User: The target is 3-oxoacyl-[acyl-carrier-protein] reductase, an enzyme of fatty acid synthesis.

Target sequence: MSDARKEASMEETLNVRSAPAGAPTPAASRGHGETSGATALVTGGSRGIGAAIAHALARTGMNVAVNHSGASSAAAARALCDELEGAYGIAAEPFAADVAGFDEARELVEAVRARFGRLDVLVNNAGITRDGLIMRMKEDDFDRVVDVNLKGAFNCMRHAAPIMARQRSGRIVNVSSVVGIAGNAGQINYAASKAGVIGMTKSLAKELGSRHVTVNAVAPGFIETDMTAHLGEKIRESAVSRIALGSFGRPEDVAAAVAFLASEAAGYITGQVIRVDGGMAV

Starting minibinder: MTDKEYLDRDIKIYSEYKEQQEKTLEQVKEKRKNGGNVTDEELLDEKRQLRFYILAIKWLEKLKKQ

This is the structural model for those sequences.
């Protein structure tokens, strides 16, 4: 059904964490302390929206852990990290993990903290699609999407929250979707997972507010990515007609919202779902 | 990278988002005034979205002046 869609990198064989051992790279500072020396983990951070988010956070002076799914994405993740270090003078490192695994997510979060000494920002961006109409949707396609998009976000938050609560400082930004708000035919699994992320965002925000940790979601609309580059002309025209700004957004549009939510300036914003959708009628 | 070109681009884009959100909020208010089915929470959500863009633009402008 949807296996011919060449879906997200999380379908690929995952390696146990493969980040290279070595001396910690000193954190670099680009600003007067707002996010200097802070550490961000971006799940699914090697391409698309995740890579743009990694760039945006690095540009504010954060060290960046780029999570990716495994061997087939390792070269892209390393290349991105080298680019971030060269462009922004921060430390960046790739971490292979399948976030759908509860223990693997713990090892990921612990490895990031061990490498960088702290965890200030968690961006749950890892996600996949396995689209299909309900009458033909296979259970495995439902389960896998829920495991990666919903459970994966839970797993990372479950392991990051104690760290951030002890620090009395943290930002969690979950990447949901307008599909999690409005639904979309052929995406019942994706819609459920992204709607569930919104519920978790609101619930965890109430738990962590007293610890000075904010939890928010961004809900992207139609964003230009490698995946949307394959849309047929008619499908694209239909999607654009629903966008008030008249074009697909770019990954950088989403990344700018994430970077603001991760900043000290956003410390009173928690439990919110922010659409980045060009004014779609949802 | 953190140079003024990235900040100018982001400010321009988010200013367009803000202008569209102002139009959306006015449409929602007009619908409610005319008896349309608009809940208090739906109206509040649109106000929060506008406020988000206002604050994000202020943050970007502050970064540009550093």
């Amino acid at each position: 059904m949807s296996d011919a869609r060449k879906e997200a990198s999380m379908e690929e064989t995952l390696n146990v964490r493969s980040a290279p051992a070595g001396a910690p790279t000193p954190a670099a500072s680009r600003g007067h302390g707002e996010t200097s020396g802070a550490t961000a983990l971006v799940t699914g951070g090697s391409r698309g929206i995740g890579a743009a988010i990694a760039h945006a956070l690095a540009r504010t002076g954060m060290n960046v852990a780029v999570n990716h799914s495994g061997a087939s994405s390792a070269a892209a993740a390393r290349a991105l990290c080298d680019e971030l270090e060269g462009a922004y003078g921060i430390a960046a490192e790739p971490f292979a993990a399948d976030v759908a695994g509860f223990d693997e997510a713990r090892e990921l979060v612990e490895a990031v903290r061990a490498r960088f000494g702290r965890l200030d920002v968690l961006v749950n961006n890892a996600g996949i699609t396995r689209d299909g109409l309900i009458m033909r949707m296979k259970e495995d396609d439902f389960d896998r999407v829920v495991d990666v998009n919903l459970k994966g976000a839970f797993n990372c938050m479950r392991h990051a929250a104690p760290i951030m609560a002890r620090q009395r400082s943290g930002r969690i930004v979950n990447v949901s979707s307008v599909v999690g708000i409005a639904g979309n035919a052929g995406q019942i699994n994706y819609a459920a997972s992204k709607a569930g992320v919104i519920g978790m965002t609101k619930s965890l925000a109430k738990e962590l507010g007293s610890r000075h940790v904010t939890v928010n979601a961004v809900a992207p609309g139609f964003i230009e990515t490698d995946m949307t580059a394959h849309l047929g002309e008619k499908i694209r025209e239909s999607a654009v007609s629903r966008i008030a700004l008249g074009s697909f957004g770019r990954p950088e549009d989403v990344a700018a919202a994430v970077a603001f939510l991760a900043s000290e300036a956003a410390g009173y914003i928690t439990g919110q779902v922010i659409r980045v959708d060009g004014g779609m009628a949802v | 990278m953190t140079d003024k070109e990235y900040l100018d681009r982001d400010i321009k884009i988010y200013s367009e988002y803000k202008e569209q959100q102002e139009k959306t909020l006015e449409q929602v208010k007009e619908k409610r005034k005319n008896g349309g089915n608009v809940t208090d929470e739906e109206l509040l959500d649109e106000k929060r979205q506008l406020r988000f863009y206002i604050l994000a633009i202020k943050w970007l402008e502050k970064l540009k002046k550093q």

Where does the binder sit?

Reply: Its two helices cover a hydrophobic patch formed by target A256, A257, F260, L261 and I274, bordered by charged R59, R250, E252, D253 and R275. All structures and effects of edits here are computed predictions, not measurements. Each trial edits the best design so far, called the reference.

User: The first trial is M1W, at a loop residue with no steady target contact. Does it damage the interface?

Reply: No, binding is predicted to hold, and the start remains the reference. W1 finds no steady contact either, which may be why the larger side chain adds nothing.

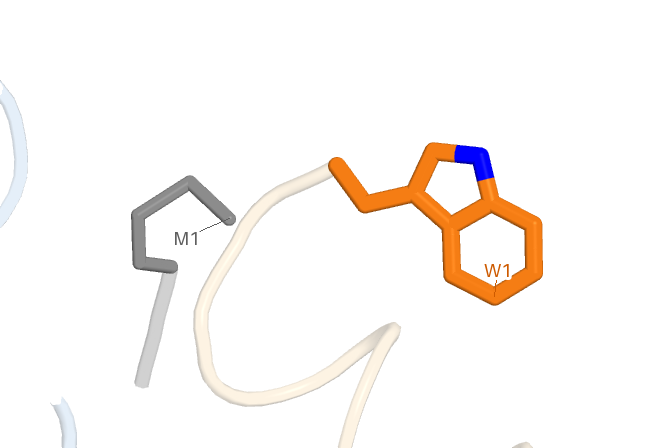
M1W is shown with the old side chain gray and the new one orange; target residues, blue in close-ups, are too distant to appear. The close-ups each come from a single predicted structure, whose polar contacts are dashed; the discussion ignores those that don't recur across predictions.

User: Binder Y17 lies against target L245, V276 and G278 and hydrogen-bonds to D253, while binder L63 has no regular partner. Does the binder attach better after Y17H and L63F?

Reply: No, it is predicted to attach far less well, with no reliable placement. The smaller, polar histidine may cover that largely nonpolar spot poorly, though L63F could also contribute.

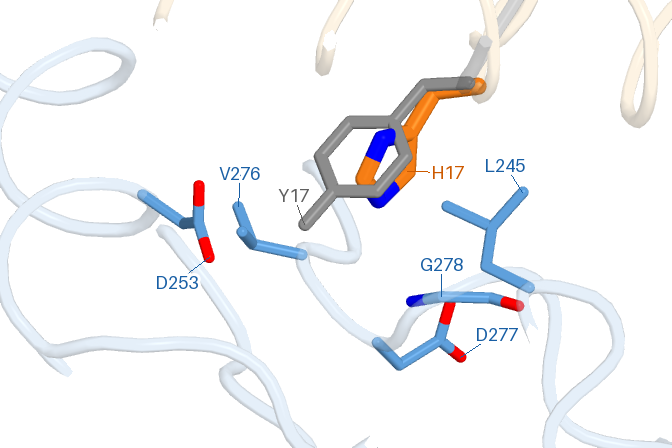
Y17H is shown with target L245, D253, V276, D277 and G278.

User: Binder Y6 rests on target R59, binder R9 touches target E252 near R250, and binder E16 grazes target L245. Do Y6W, R9M and E16D leave the target bound more firmly?

Reply: No, far less firmly in the prediction. The binder's position becomes uncertain, so the contacts cannot say which edit is responsible.

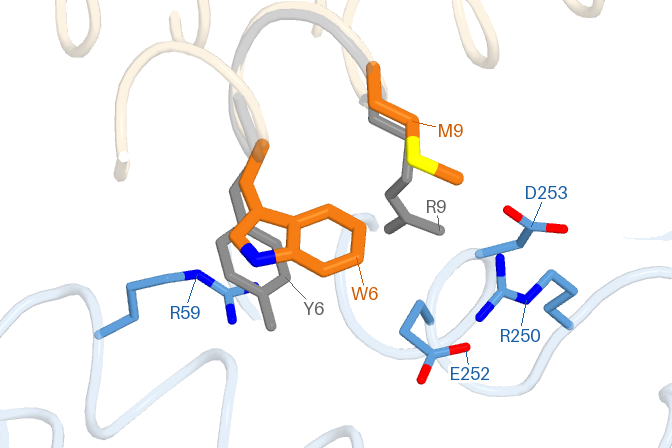
R9M and Y6W are overlaid on the reference pose beside target R59, R250, E252 and D253.

User: Binder Y14 hydrogen-bonds to the backbone of target D253 and A257, and binder L55 leans on target F260. Can I order R9M, Y14F and L55F without losing binding?

Reply: No, binding is expected to drop. The binder shifts, M9 has no steady contact, and F55 only brushes target F260. F14 still meets target A256 and A257 but lacks the hydroxyl for those hydrogen bonds. Any of these losses could matter.

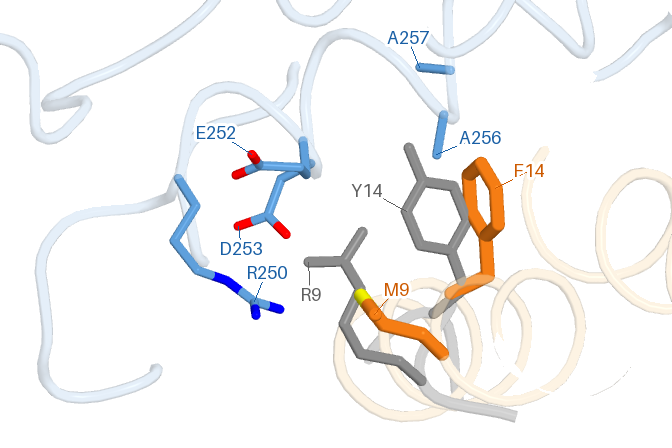
Y14F and R9M appear with target R250, E252, D253, A256 and A257.

User: Binder F52 nestles among target A257, F260, L261 and I274. Will F52E let the binder engage more strongly?

Reply: No, predicted engagement is far weaker, and no dependable pose emerges. Burying a carboxylate in this hydrophobic patch probably costs its hydration as well as the ring's packing.

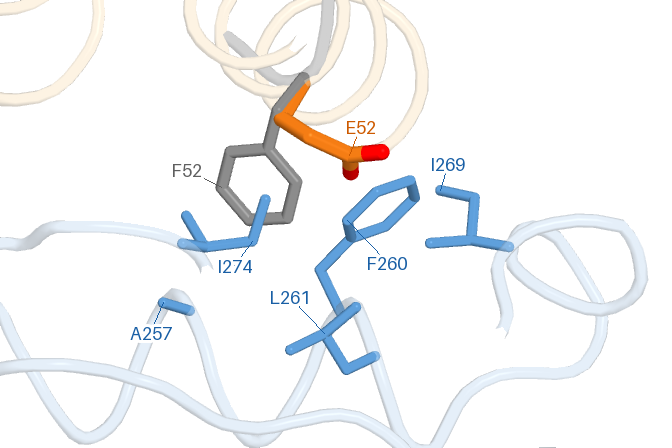
F52E is overlaid on the reference pose among target A257, F260, L261, I269 and I274.

User: Binder I13 sits against target D253, and binder E16 skims target L245. Do I13D and E16W damage the interface?

Reply: Yes, predicted binding suffers badly, with no clear placement. D13 may repel target D253, and the bulky W16 may fit poorly, but the two effects are not separated.

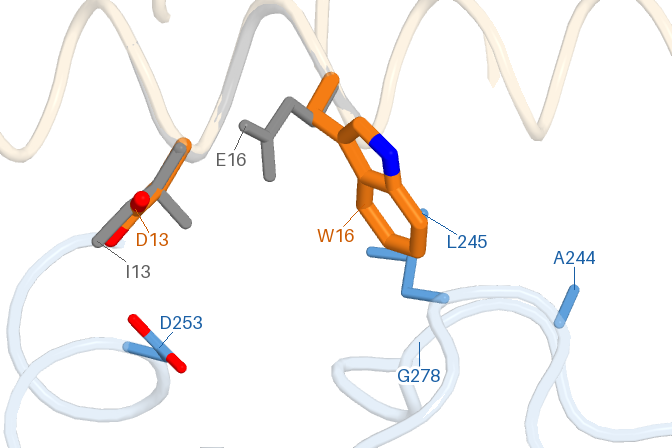
I13D and E16W are overlaid on the reference pose near target A244, L245, D253 and G278.

User: R9M replaces the arginine beside target E252, and L63E a leucine with no steady target contact. Does this pair make the binder attach better?

Reply: No, modelled attachment is far poorer and the pose is unreliable. The contacts don't explain why. Every variant containing R9M fares worse, but none tests it alone.

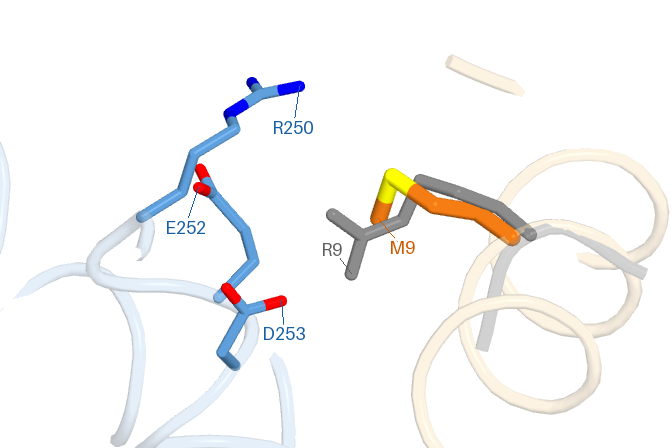
R9M is overlaid on the reference pose beside target R250, E252 and D253.

User: Y17R replaces the tyrosine bonded to target D253, and R48Y an arginine that brushes target Q272. Is the target held more firmly than by the reference?

Reply: No, the computed hold is far weaker, without a trustworthy pose. Arginine could in principle pair with target D253, but its charge may suit neighbouring L245 and V276 poorly. R48Y may share the blame.

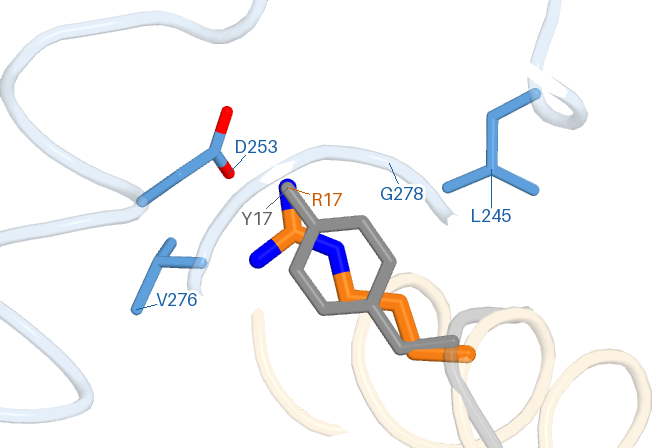
Y17R is shown with target L245, D253, V276 and G278.

User: Binder E46 forms a salt bridge with target R275, while binder F52 and A56 both touch target F260. Can I order E46Y, F52V and A56R without losing binding?

Reply: No, binding is expected to fall sharply, and the placement is uncertain. Each edit has a plausible cost: tyrosine removes the bridge's negative charge, valine fills less of the hydrophobic patch, and arginine puts bulk and charge beside it.

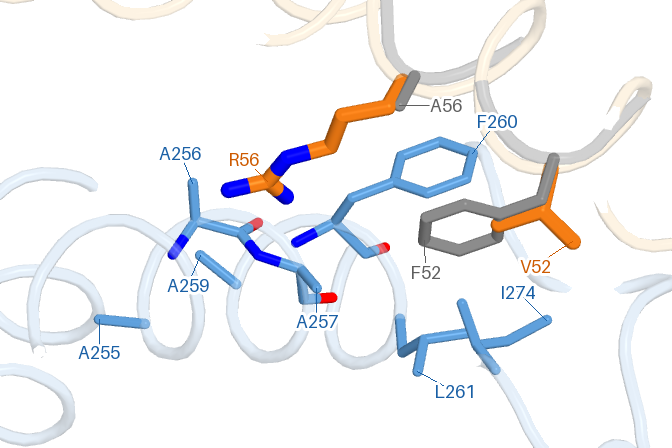
Binder F52V and A56R are overlaid on the reference pose near target A256, A257, F260, L261 and I274.

User: Will Y17M alone, replacing the ring that contacts target L245, D253, V276 and G278, let the binder engage more strongly?

Reply: Yes, far more strongly by prediction, and this design becomes the reference. M17 touches target L245, V276 and G278 only lightly, and the hydrogen bond to D253 is gone. Binder Y14 trades packing on target A257 for D253, and binder D10 now lies near that same acidic residue. A flexible, nonpolar side chain may let the helix settle more comfortably, but the contacts don't explain so large a gain.

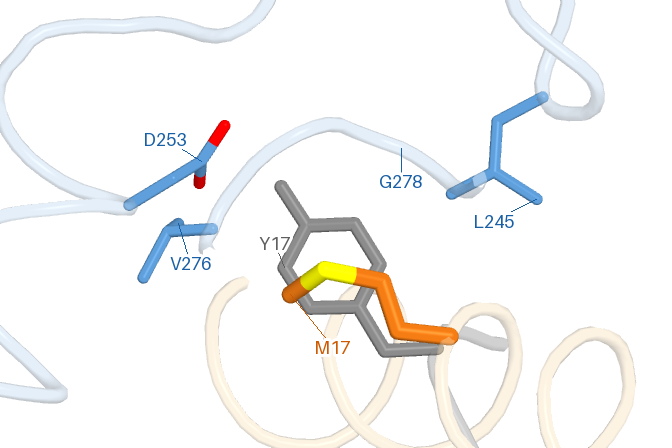
Y17M is shown with target L245, D253, V276 and G278.

User: Binder Q49 lies along target R275 and hydrogen-bonds to its backbone, and binder A56 meets target F260. Do Q49L and A56G damage the interface?

Reply: Yes, modelled binding suffers greatly, leaving no reliable pose. Leucine's side chain cannot make that hydrogen bond, while glycine removes a methyl group and tends to loosen helices. Either could be responsible.

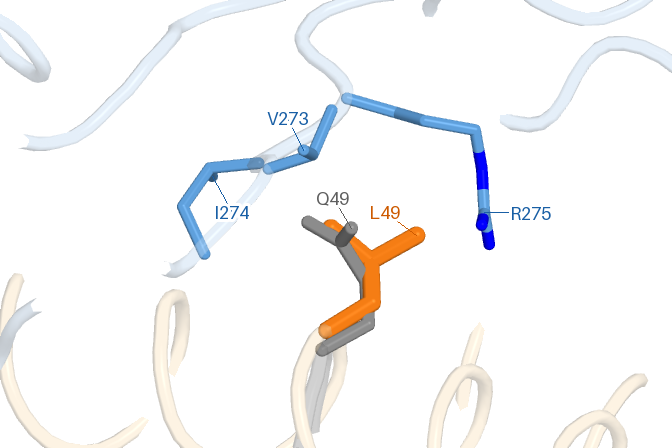
Q49L is overlaid on the reference pose beside target V273, I274 and R275.

User: In the reference, binder D3 rests on target R59, and binder I13 grazes target L245 and D253. Does the binder attach better after D3T and I13V?

Reply: Yes, it is predicted to attach better, and both edits join the reference. T3 still rests on target R59, and V13 just reaches target D253. These small contact changes don't explain the gain, and neither edit can be credited alone.

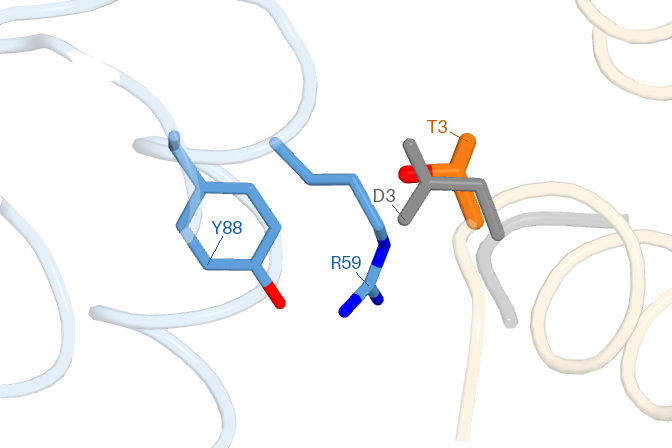
D3T is shown with target R59 and Y88.

User: Does Q49W, replacing the glutamine bonded to the backbone of target R275, leave the target bound more firmly?

Reply: No, it is expected to be bound far less firmly, with the binder's position unresolved. This single edit suggests that the position needs glutamine's hydrogen-bonding geometry, its slimmer shape, or both.

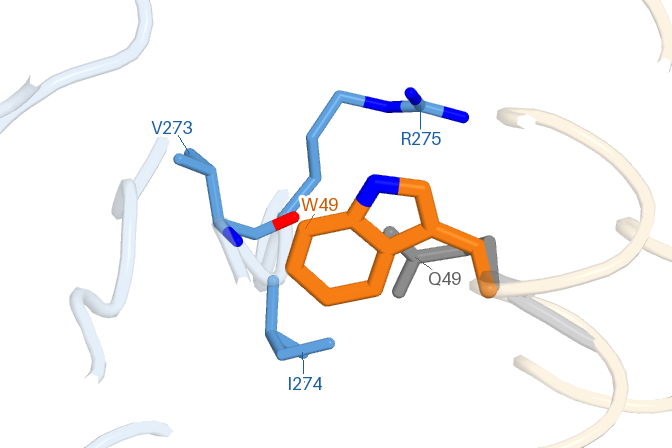
Q49W is overlaid on the reference pose beside target V273, I274 and R275.

User: Binder Y6 touches target R59 and E252, and binder D10 touches target A256 near D253. Binder Y14 lies on target D253, A256 and A257, hydrogen-bonding to the backbone. Can I order Y6F, D10T and Y14H without losing binding?

Reply: Yes, predicted binding improves, and all three enter the reference. F6 reaches target A56 and A256 as well as R59 and E252. T10 meets target E252 and A256, while H14 keeps only the packing against target D253. Binder T3 and the backbone of M1 gain hydrogen bonds to target R59, and binder W59 loses target A265. Less repulsion from target D253 and broader packing by binder F6 may outweigh the lost bonds, though no edit is isolated.

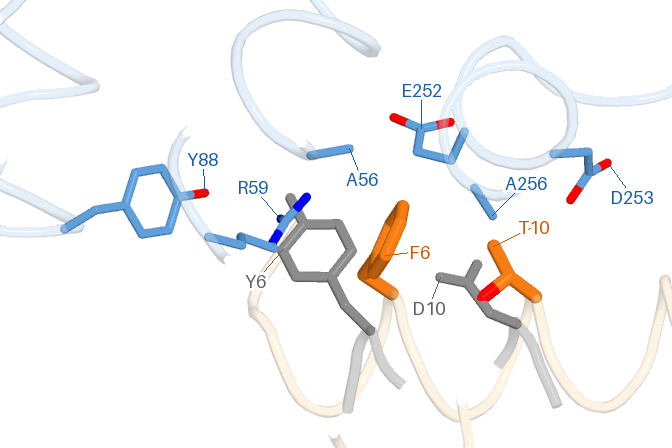
Y6F and D10T appear with target A56, R59, Y88, E252, D253 and A256.

User: Which design is best overall?

Reply: The one carrying D3T, Y6F, D10T, I13V, Y14H and Y17M. It is predicted to bind far better than the start, with a confidently modelled interface.

Final sequence: MTTKEFLDRTIKVHSEMKEQQEKTLEQVKEKRKNGGNVTDEELLDEKRQLRFYILAIKWLEKLKKQ

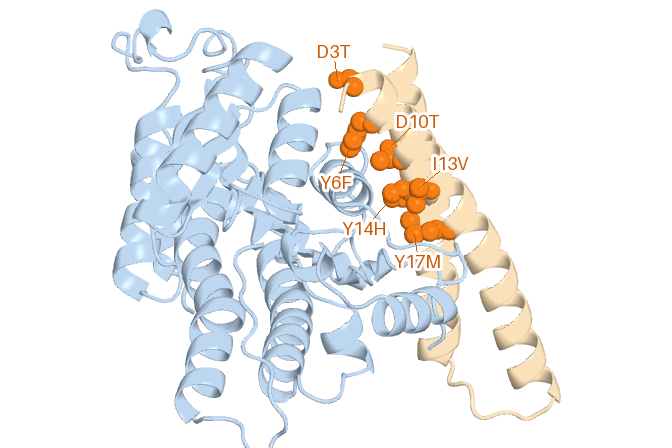
The final complex shows the target in pale blue and the binder in pale orange, with side chains that differ from the start as orange spheres.

User: What does this target want from a binder?

Reply: On the binder's second helix, the predictions favor a large hydrophobic residue, F52, in the patch of target A257, F260, L261 and I274. Binder L55, A56 and W59 add nonpolar contacts around target F260. The best design also keeps binder Q49 and Y53 hydrogen-bonded to the backbone of target R275, and binder E46 paired with its charge.

On the first helix, the clearest preference is for flexible, nonpolar methionine at 17, beside target V276 and G278. Binder T3, F6, T10, V13 and H14 are favored in combination, suggesting that largely uncharged side chains suit the rim of target R59, E252 and D253.

The predictions argue against glutamate at binder position 52 and tryptophan at 49. Less certainly, because these edits come with others, they disfavor histidine or arginine at 17, aspartate at 13, methionine at 9, leucine at 49, valine at 52, and glycine or arginine at 56.